The target is small ribosomal subunit protein bS20 from Bacteroidota.

Target sequence: MANHKSALKRIRSNEAKRLRNRYQAKTTRTFIKRLRNTEDKAAAQELLKEVTSMLDKLAKKNIIHKNNAANKKSKLTKMVNALG

Starting nanobody, numbered sequentially along the chain like the target: QVQLVESGGGLVQAGGSLRLACIASGRTFGIDYMAWFRQAPGKEREFVAAINLIIDRTYYGESVKGRFTISRDNAKNTVYLQMNRLKPEDTAVYFCAAARGPLLGKTLPGAWDFWGQGTQVTVSS

The two are predicted to dock like this:
């Protein structure tokens, strides 16, 4: 009979990792939504720095593909640069 | 539903150091930032330092930059303020604050959702 307690610990660890990853993905989307609704350029530039770091972290953890992170960063940077 | 408890305050001579801690408890899931503010008698609360807990990006008020360091432990529920080269002007009640979601205007007390009771720091000359 396989090590039942070891299997249960692995299941709990995998679920904790999945929850943390889902949270990071969800909060990144929340930050992006706030950035898109920010009209003040200085405030948007500061928030863009945080969003950029969040997207890089998601890509590093393989939560999103690095190409998706790059595309989002590029579009958001262009949007922020266009603010008056 | 979130409680913040500060510790580590006290009396210290000018040039000395103190380390403050803030422990968050209760419904702490979804807290994205933690910060330190301070309030001297007769003055408004002043932003000291903040950290984005997702990416570990830190922010400092101009009056403390280079002397104070905000950090967190690996467990996410505790943040620290290492205060070096303390001056009498640093005398204040230090408050821990926390917020959910993205912040615009991190230096504004009204942007923060939860507050601790404060811990007194007194720097004698």
């Amino acid at each position: 009979m396989a090590n039942h307690k070891s299997a249960l610990k692995r299941i709990r660890s995998n679920e904790a990792k999945r929850l943390r990853n889902r949270y990071q993905a969800k909060t990144t989307r929340t930050f992006i939504k706030r950035l898109r609704n920010t009209e003040d350029k200085a405030a948007a530039q500061e928030l863009l720095k945080e969003v950029t770091s969040m997207l890089d972290k998601l890509a590093k953890k393989n939560i999103i593909h690095k190409n998706n992170a790059a595309n989002k960063k590029s579009k958001l940077t262009k949007m922020v640069n266009a603010l008056g | 539903q979130v409680q913040l408890v500060e510790s580590g305050g006290g009396l210290v001579q000018a040039g000395g150091s103190l380390r403050l801690a803030c422990i968050a408890s209760g419904r702490t899931f979804g807290i994205d930032y933690m910060a330190w503010f301070r309030q001297a008698p007769g003055k408004e609360r002043e932003f000291v330092a903040a950290i984005n807990l997702i990416i570990d990006r830190t922010y400092y008020g101009e009056s403390v930059k280079g002397r104070f360091t905000i950090s967190r432990d690996n467990a996410k529920n505790t943040v620290y303020l290492q205060m070096n080269r303390l001056k009498p002007e640093d005398t204040a009640v230090y408050f821990c604050a926390a917020a959910r979601g993205p912040l615009l205007g991190k230096t504004l007390p009204g942007a923060w959702d939860f507050w601790g009771q404060g811990t007194q720091v007194t720097v004698s000359s």

Every structure here is a computed model, and every binding outcome is a prediction from those models rather than a measurement.

Problem: The first mutant is I54V+L104M. The binder's I54, in CDR2, rests on target T27 and M54 and hydrogen-bonds to target K57 through the backbone. Its L104, in CDR3, lies against target R34 and L47. How does the mutant compare with the starting design?

Solution: Predicted binding is far weaker. V54 keeps the old contacts and M104 adds target T38 and A43. Binder K106 gains a salt bridge to target E46, but binder R57 loses its own, and binder N52 loses its hydrogen bond to target E50. These indirect losses may matter, though neither swap can be singled out.

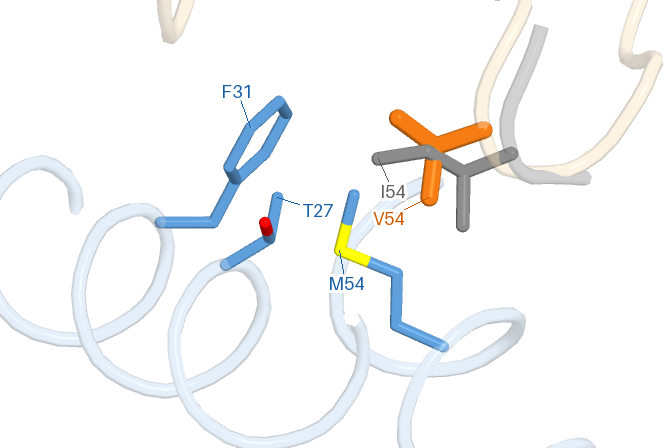
I54V beside target T27, F31 and M54, with the old side chain gray, the new one orange and target residues blue. Here and below, any dashes link polar atoms that lie close in one sampled model; the discussion ignores those that don't recur across predictions.

Problem: The starting design remains the current lead. Its N52, in CDR2, hydrogen-bonds to target E50. Its P102, in CDR3, sits against target T30, F31 and R34, with a backbone hydrogen bond to R34. What does N52A+P102I do?

Solution: It ranks far lower, and the model cannot place it reliably. Alanine offers neither a polar group nor much surface, while isoleucine lacks the ring that restrains the loop's backbone. Either change could be responsible.

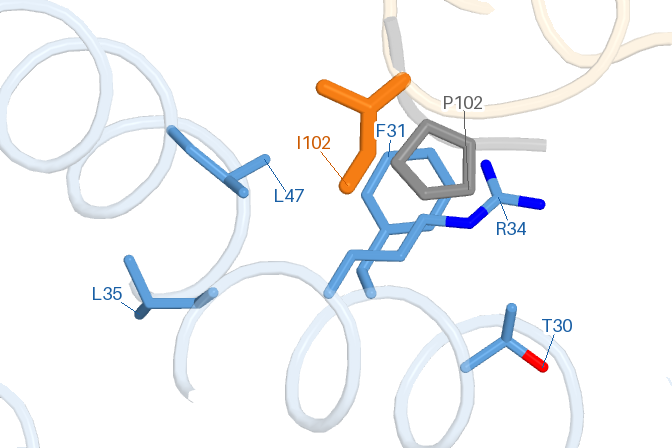
P102I with target T30, F31, R34, L35 and L47.

Problem: Binder R57, in CDR2, forms a salt bridge with target E46 and lies against the like-charged target K49. Binder K106, in CDR3, pairs with target E50. How does R57Q+K106E fare?

Solution: It is a much poorer predicted binder, with no dependable binding geometry. The swaps remove positive charge facing these glutamates and put an acid where the partner of target E50 was, so electrostatic mismatch is a plausible cause.

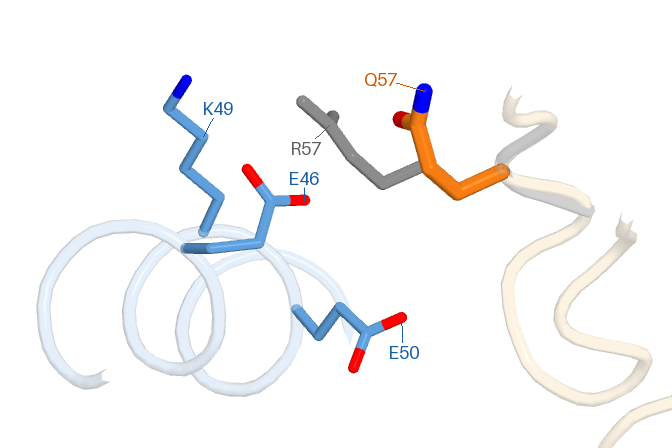
R57Q laid onto the earlier design's pose, near target E46, K49 and E50.

Problem: N52F+L104V replaces the binder asparagine that hydrogen-bonds to target E50 and shortens the leucine touching target R34 and L47. Is predicted binding stronger or weaker?

Solution: It is stronger, and this mutant becomes the current lead. F52 lies against target F31, E50 and M54, while V104 touches target A43. Binder K106 gains a salt bridge to target E46 as binder R57 loses one, and binder I54 reaches target Y23. An aromatic ring covering the greasy F31 and M54 plausibly outweighs the lost hydrogen bond, but the valine may contribute too.

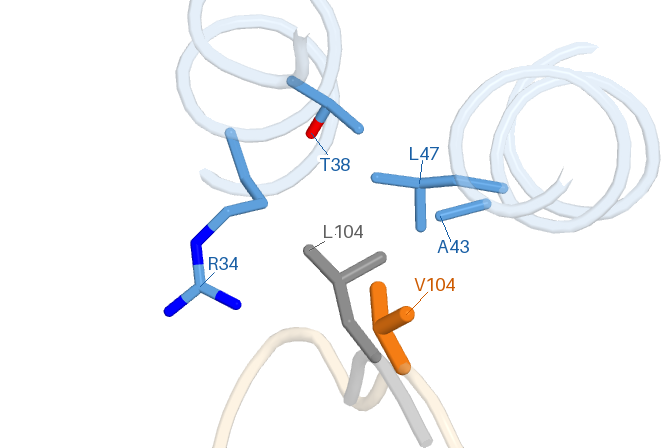
L104V with target R34, T38, A43 and L47.

Problem: In the current lead, binder I54 touches target Y23, Q24, T27 and M54, with a backbone hydrogen bond to target K57. What happens with I54M?

Solution: The mutant ranks higher and becomes the current lead, carrying N52F+I54M+L104V. The methionine leaves target Y23 and T27, keeps Q24, M54 and the hydrogen bond, and now lies against target K57 and L58. Its long, flexible side chain probably reaches nonpolar surface that isoleucine cannot.

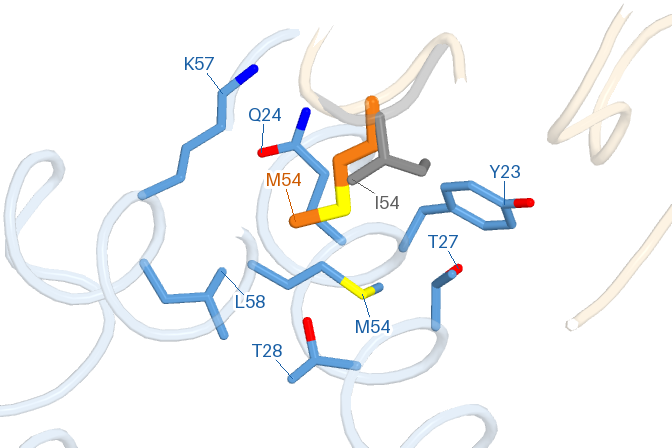
I54M among target Y23, Q24, T27, T28, M54, K57 and L58.

Problem: Binder F52 covers target F31, E50 and M54, whereas binder V104 only grazes target R34 and A43. Where does F52W+V104P rank?

Solution: It scores far below the current lead and yields no trustworthy pose. Tryptophan may be too large for the space phenylalanine fills, or proline may distort CDR3. This mutant cannot separate the two explanations.

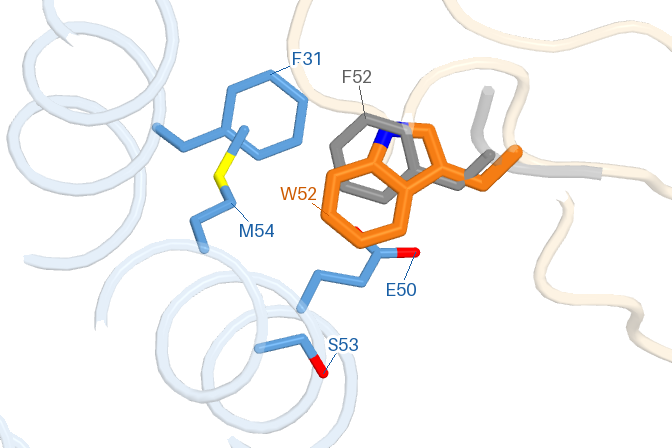
F52W with target F31, E50, S53 and M54.

Problem: Binder G30, in CDR1, makes a backbone hydrogen bond to target Y23. What is the effect of adding a methyl group with G30A?

Solution: Predicted binding is essentially unchanged, and the current lead stays. A30 only brushes target Y23, which suggests that the hydrogen bond contributes little.

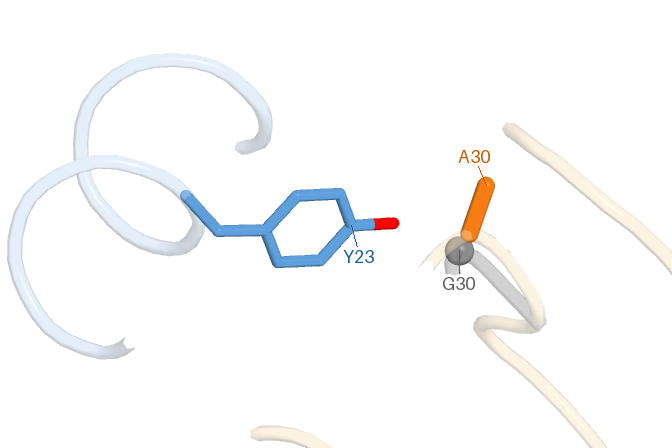
G30A beside target Y23.

Problem: Binder R57 now sits near the like-charged target K49, while binder P102 still rests on target T30, F31 and R34. How does R57W+P102W compare?

Solution: It is predicted to destabilize the complex severely, and its placement is uncertain. Any relief of charge repulsion is evidently not enough. The bulky rings may crowd the interface, or CDR3 may need its proline.

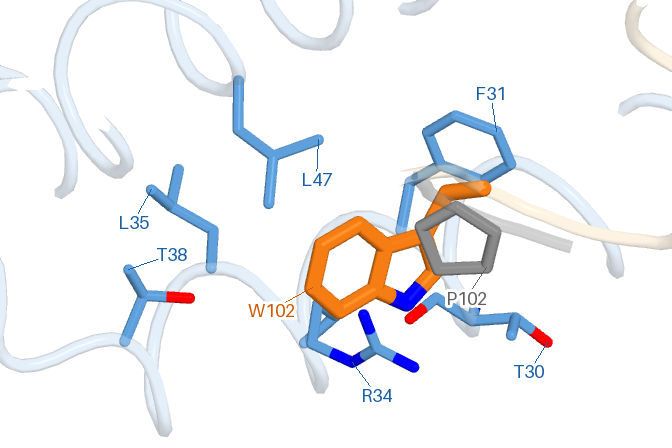
P102W laid onto the earlier design's pose, near target T30, F31, R34, L35, T38 and L47.

Problem: In CDR1, binder F29 leans on target Y23. Binder Y33 lies against target F31 and E50 and hydrogen-bonds to E50. What follows from F29H+Y33R?

Solution: The mutant ranks far lower, with no reliable model of the complex. Arginine could in principle pair with target E50, but it probably cannot reproduce the fit of tyrosine's ring. The more polar histidine may add to the loss.

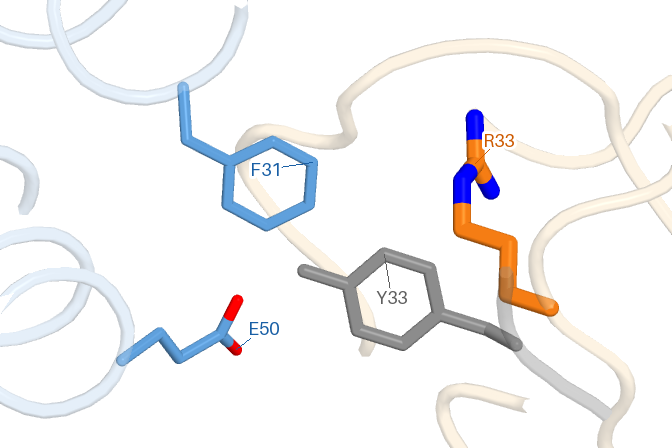
Y33R with target F31 and E50.

Problem: P102D+K106R puts an acid in place of the binder proline touching target T30, F31 and R34, and changes the base paired with target E50. How does it score?

Solution: It falls far below the current lead. R106 keeps the salt bridge, but D102 makes only glancing contact with the proline's partners. Binder Y33 and F52 both lose hold of target E50, despite small gains elsewhere, such as binder F29 reaching target L19. Aspartate beside target F31 is the likelier culprit, although it is not tested alone.

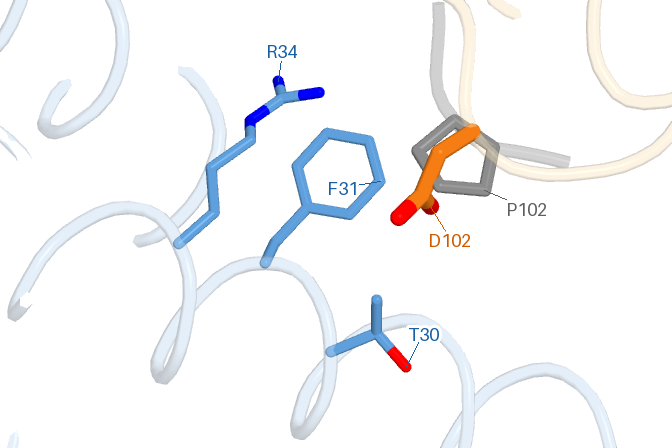
P102D near target T30, F31 and R34, with the old binder laid onto the new pose.

Problem: Y33S keeps a hydroxyl but removes the binder ring that lies against target F31 and E50. What is the result?

Solution: Predicted binding is much weaker, and the model finds no convincing pose. This single swap shows that the predictions depend on Y33. Serine is probably too short either to cover target F31 or to carry its hydroxyl to target E50.

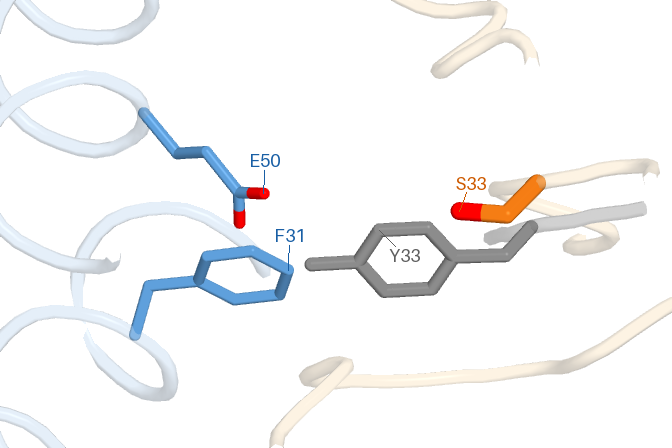
Y33S with target F31 and E50.

Problem: Binder I55, in CDR2, touches target S53 and M54. How does the smaller, polar residue in I55T fare?

Solution: It ranks about level with the current lead, which is retained. T55 keeps both contacts, hydrogen-bonds to target S53 and touches target K57. Binder G105 gains a backbone hydrogen bond to target E46, while binder G30 loses its bond to target Y23. The new polar contacts may simply offset the loss of nonpolar surface.

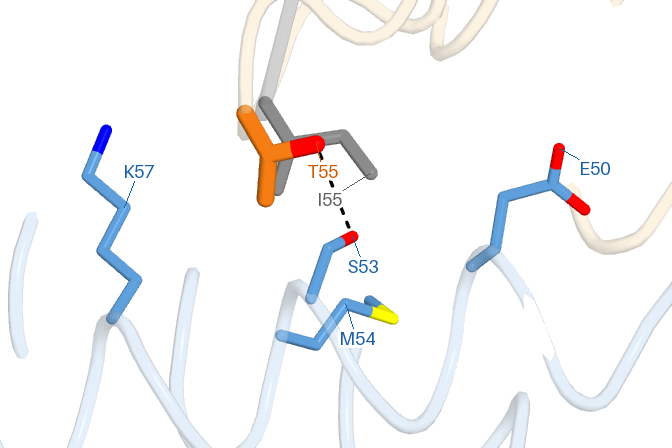
I55T with target E50, S53, M54 and K57.

Problem: I55M+G101P replaces the binder isoleucine on target S53 and M54, along with a CDR3 glycine that skims target F31. What does this do to the predicted complex?

Solution: It is predicted to destabilize it greatly. M55 adds target K57 and P101 settles against target T27 and F31, but binder Y33 no longer lies against target E50, and binder M54 leaves target M54. Either a stiffened CDR3 or the longer side chain at binder position 55 could displace these neighbors.

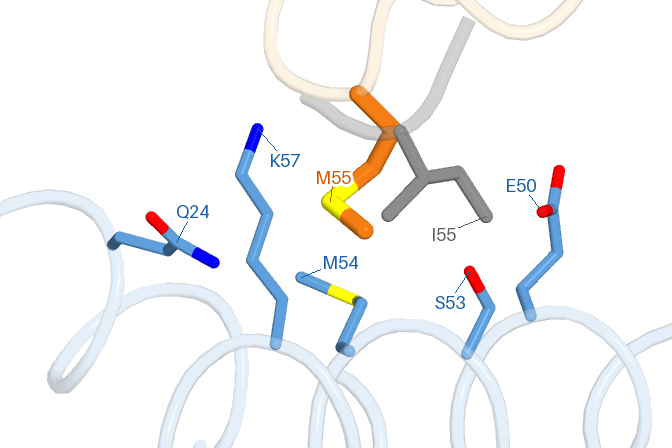
I55M with target Q24, E50, S53, M54 and K57.

Problem: Binder V104 makes only light contact with target R34 and A43. What does the larger ring of V104F change?

Solution: The ranking hardly moves, and valine stays. F104 spreads over target R34, T38, A43 and L47, but the backbone hydrogen bond from binder P102 to target R34 disappears. The gain and loss may cancel.

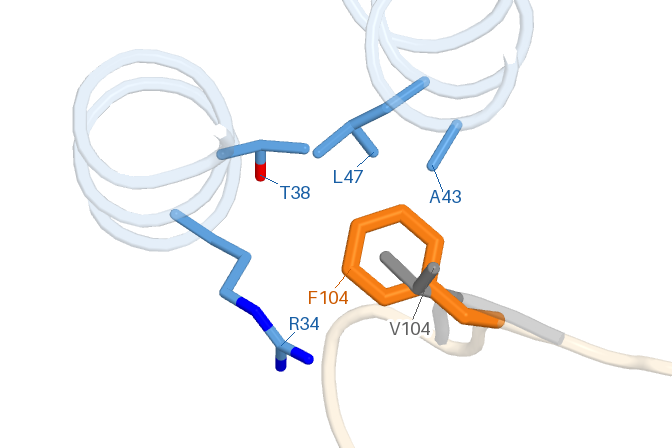
V104F with target R34, T38, A43 and L47.

Problem: Binder I31, in CDR1, grazes target Y23. Binder M54 touches target Q24, M54, K57 and L58, with a backbone hydrogen bond to K57. Where does I31L+M54F stand?

Solution: It is a comparable predicted binder and does not replace the current lead. L31 remains peripheral. F54 exchanges target L58 for T27 and keeps the other contacts, so phenylalanine appears able to span much the same surface as methionine.

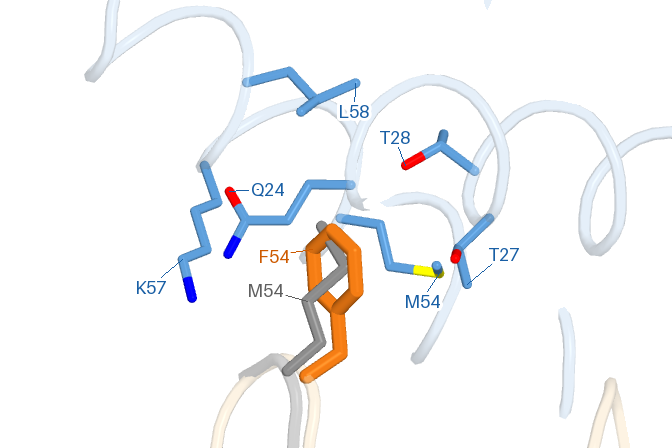
M54F among target Q24, T27, T28, M54, K57 and L58.

Problem: Binder P102 rests on target T30, F31 and the positively charged R34. How does P102E perform?

Solution: It scores far below the current lead. E102 does form a salt bridge with target R34 and still touches F31, but it loses T30 and the backbone hydrogen bond. Binder Y33 also stops lying against target E50. Proline's compact shape and rigidity seem more valuable than charge pairing, consistent with the other mutants at this position.

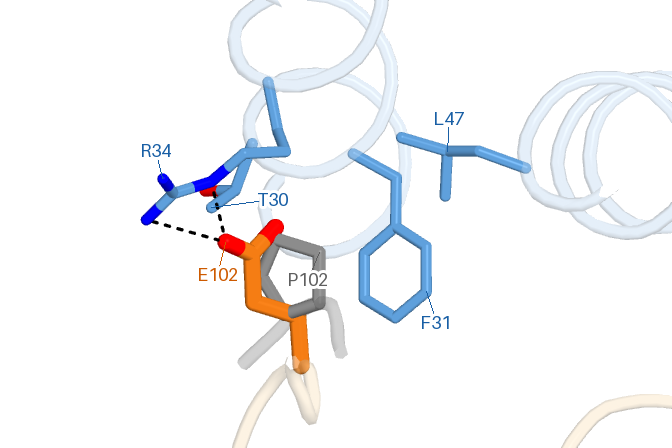
P102E with target T30, F31, R34 and L47.

Problem: M54L exchanges one nonpolar binder residue for another at the position touching target Q24, M54, K57 and L58. What is the outcome?

Solution: Predicted binding is weaker. L54 lies against target Y23, Q24 and T27, giving up target M54, K57 and L58 as well as the backbone hydrogen bond. Shape seems to matter beyond greasiness, since methionine and phenylalanine both maintain contact with target M54 and K57.

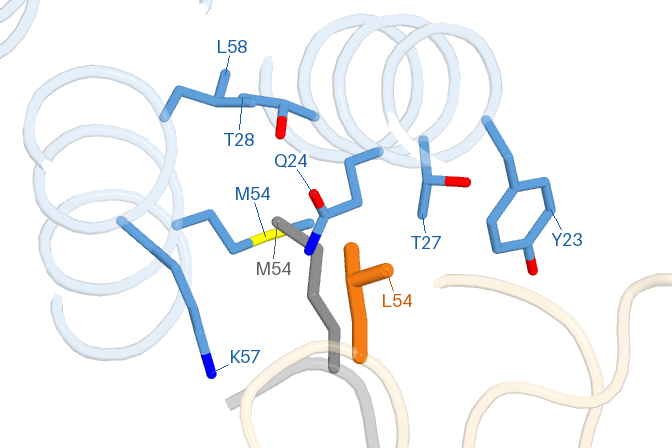
M54L among target Y23, Q24, T27, T28, M54, K57 and L58.

Problem: Binder F29 leans on target Y23, and binder V104 lightly touches target R34 and A43. How does F29W+V104W compare?

Solution: It ranks lower. W29 has no persistent contact with the target. W104 touches target R34, T38 and A43, and binder P102 loses its backbone hydrogen bond. V104F lost that same bond without a net penalty, so the lost contact with target Y23, or tryptophan's failure to touch target L47, may explain the difference.

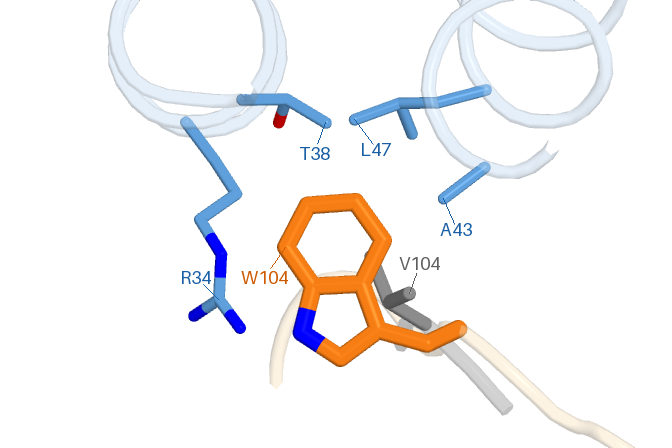
V104W with target R34, T38, A43 and L47.

The best design overall is N52F+I54M+L104V, which ranks far above the start and has a confidently modeled interface.

Final sequence: QVQLVESGGGLVQAGGSLRLACIASGRTFGIDYMAWFRQAPGKEREFVAAIFLMIDRTYYGESVKGRFTISRDNAKNTVYLQMNRLKPEDTAVYFCAAARGPLVGKTLPGAWDFWGQGTQVTVSS

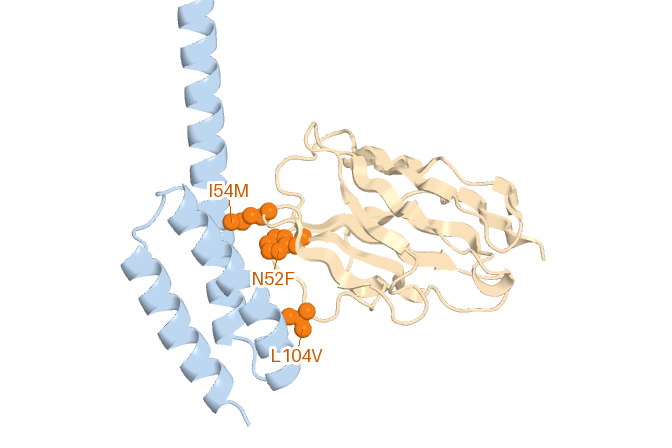
The final complex, with the target pale blue, the binder pale orange and the side chains that differ from the start as orange spheres.

The predictions favor a binder that covers the nonpolar F31 and M54 on the target's helices while supplying polar partners for target E50. Binder Y33 does both jobs, and P102 provides a compact, rigid contact with target T30, F31 and R34. These have the clearest support from single swaps. Phenylalanine is favored at binder position 52, though it was introduced together with V104. Binder position 54 favors methionine, reaching target M54, K57 and L58, with phenylalanine apparently tolerated. Binder Y59 and K106 complete the polar contacts to target E50, and F29 and D32 hold target Y23.

There is some freedom at the edges, where the binder accepts alanine at 30, threonine at 55 and phenylalanine at 104 without predicted gain. The predictions argue against replacing Y33 or P102 and against leucine at 54. Less certainly, because the swaps came in pairs, they disfavor an acid at 106, proline at 101 or 104, and tryptophan at the positions tried. Added contacts or a new salt bridge do not make up for disturbing the fit around target F31 and E50.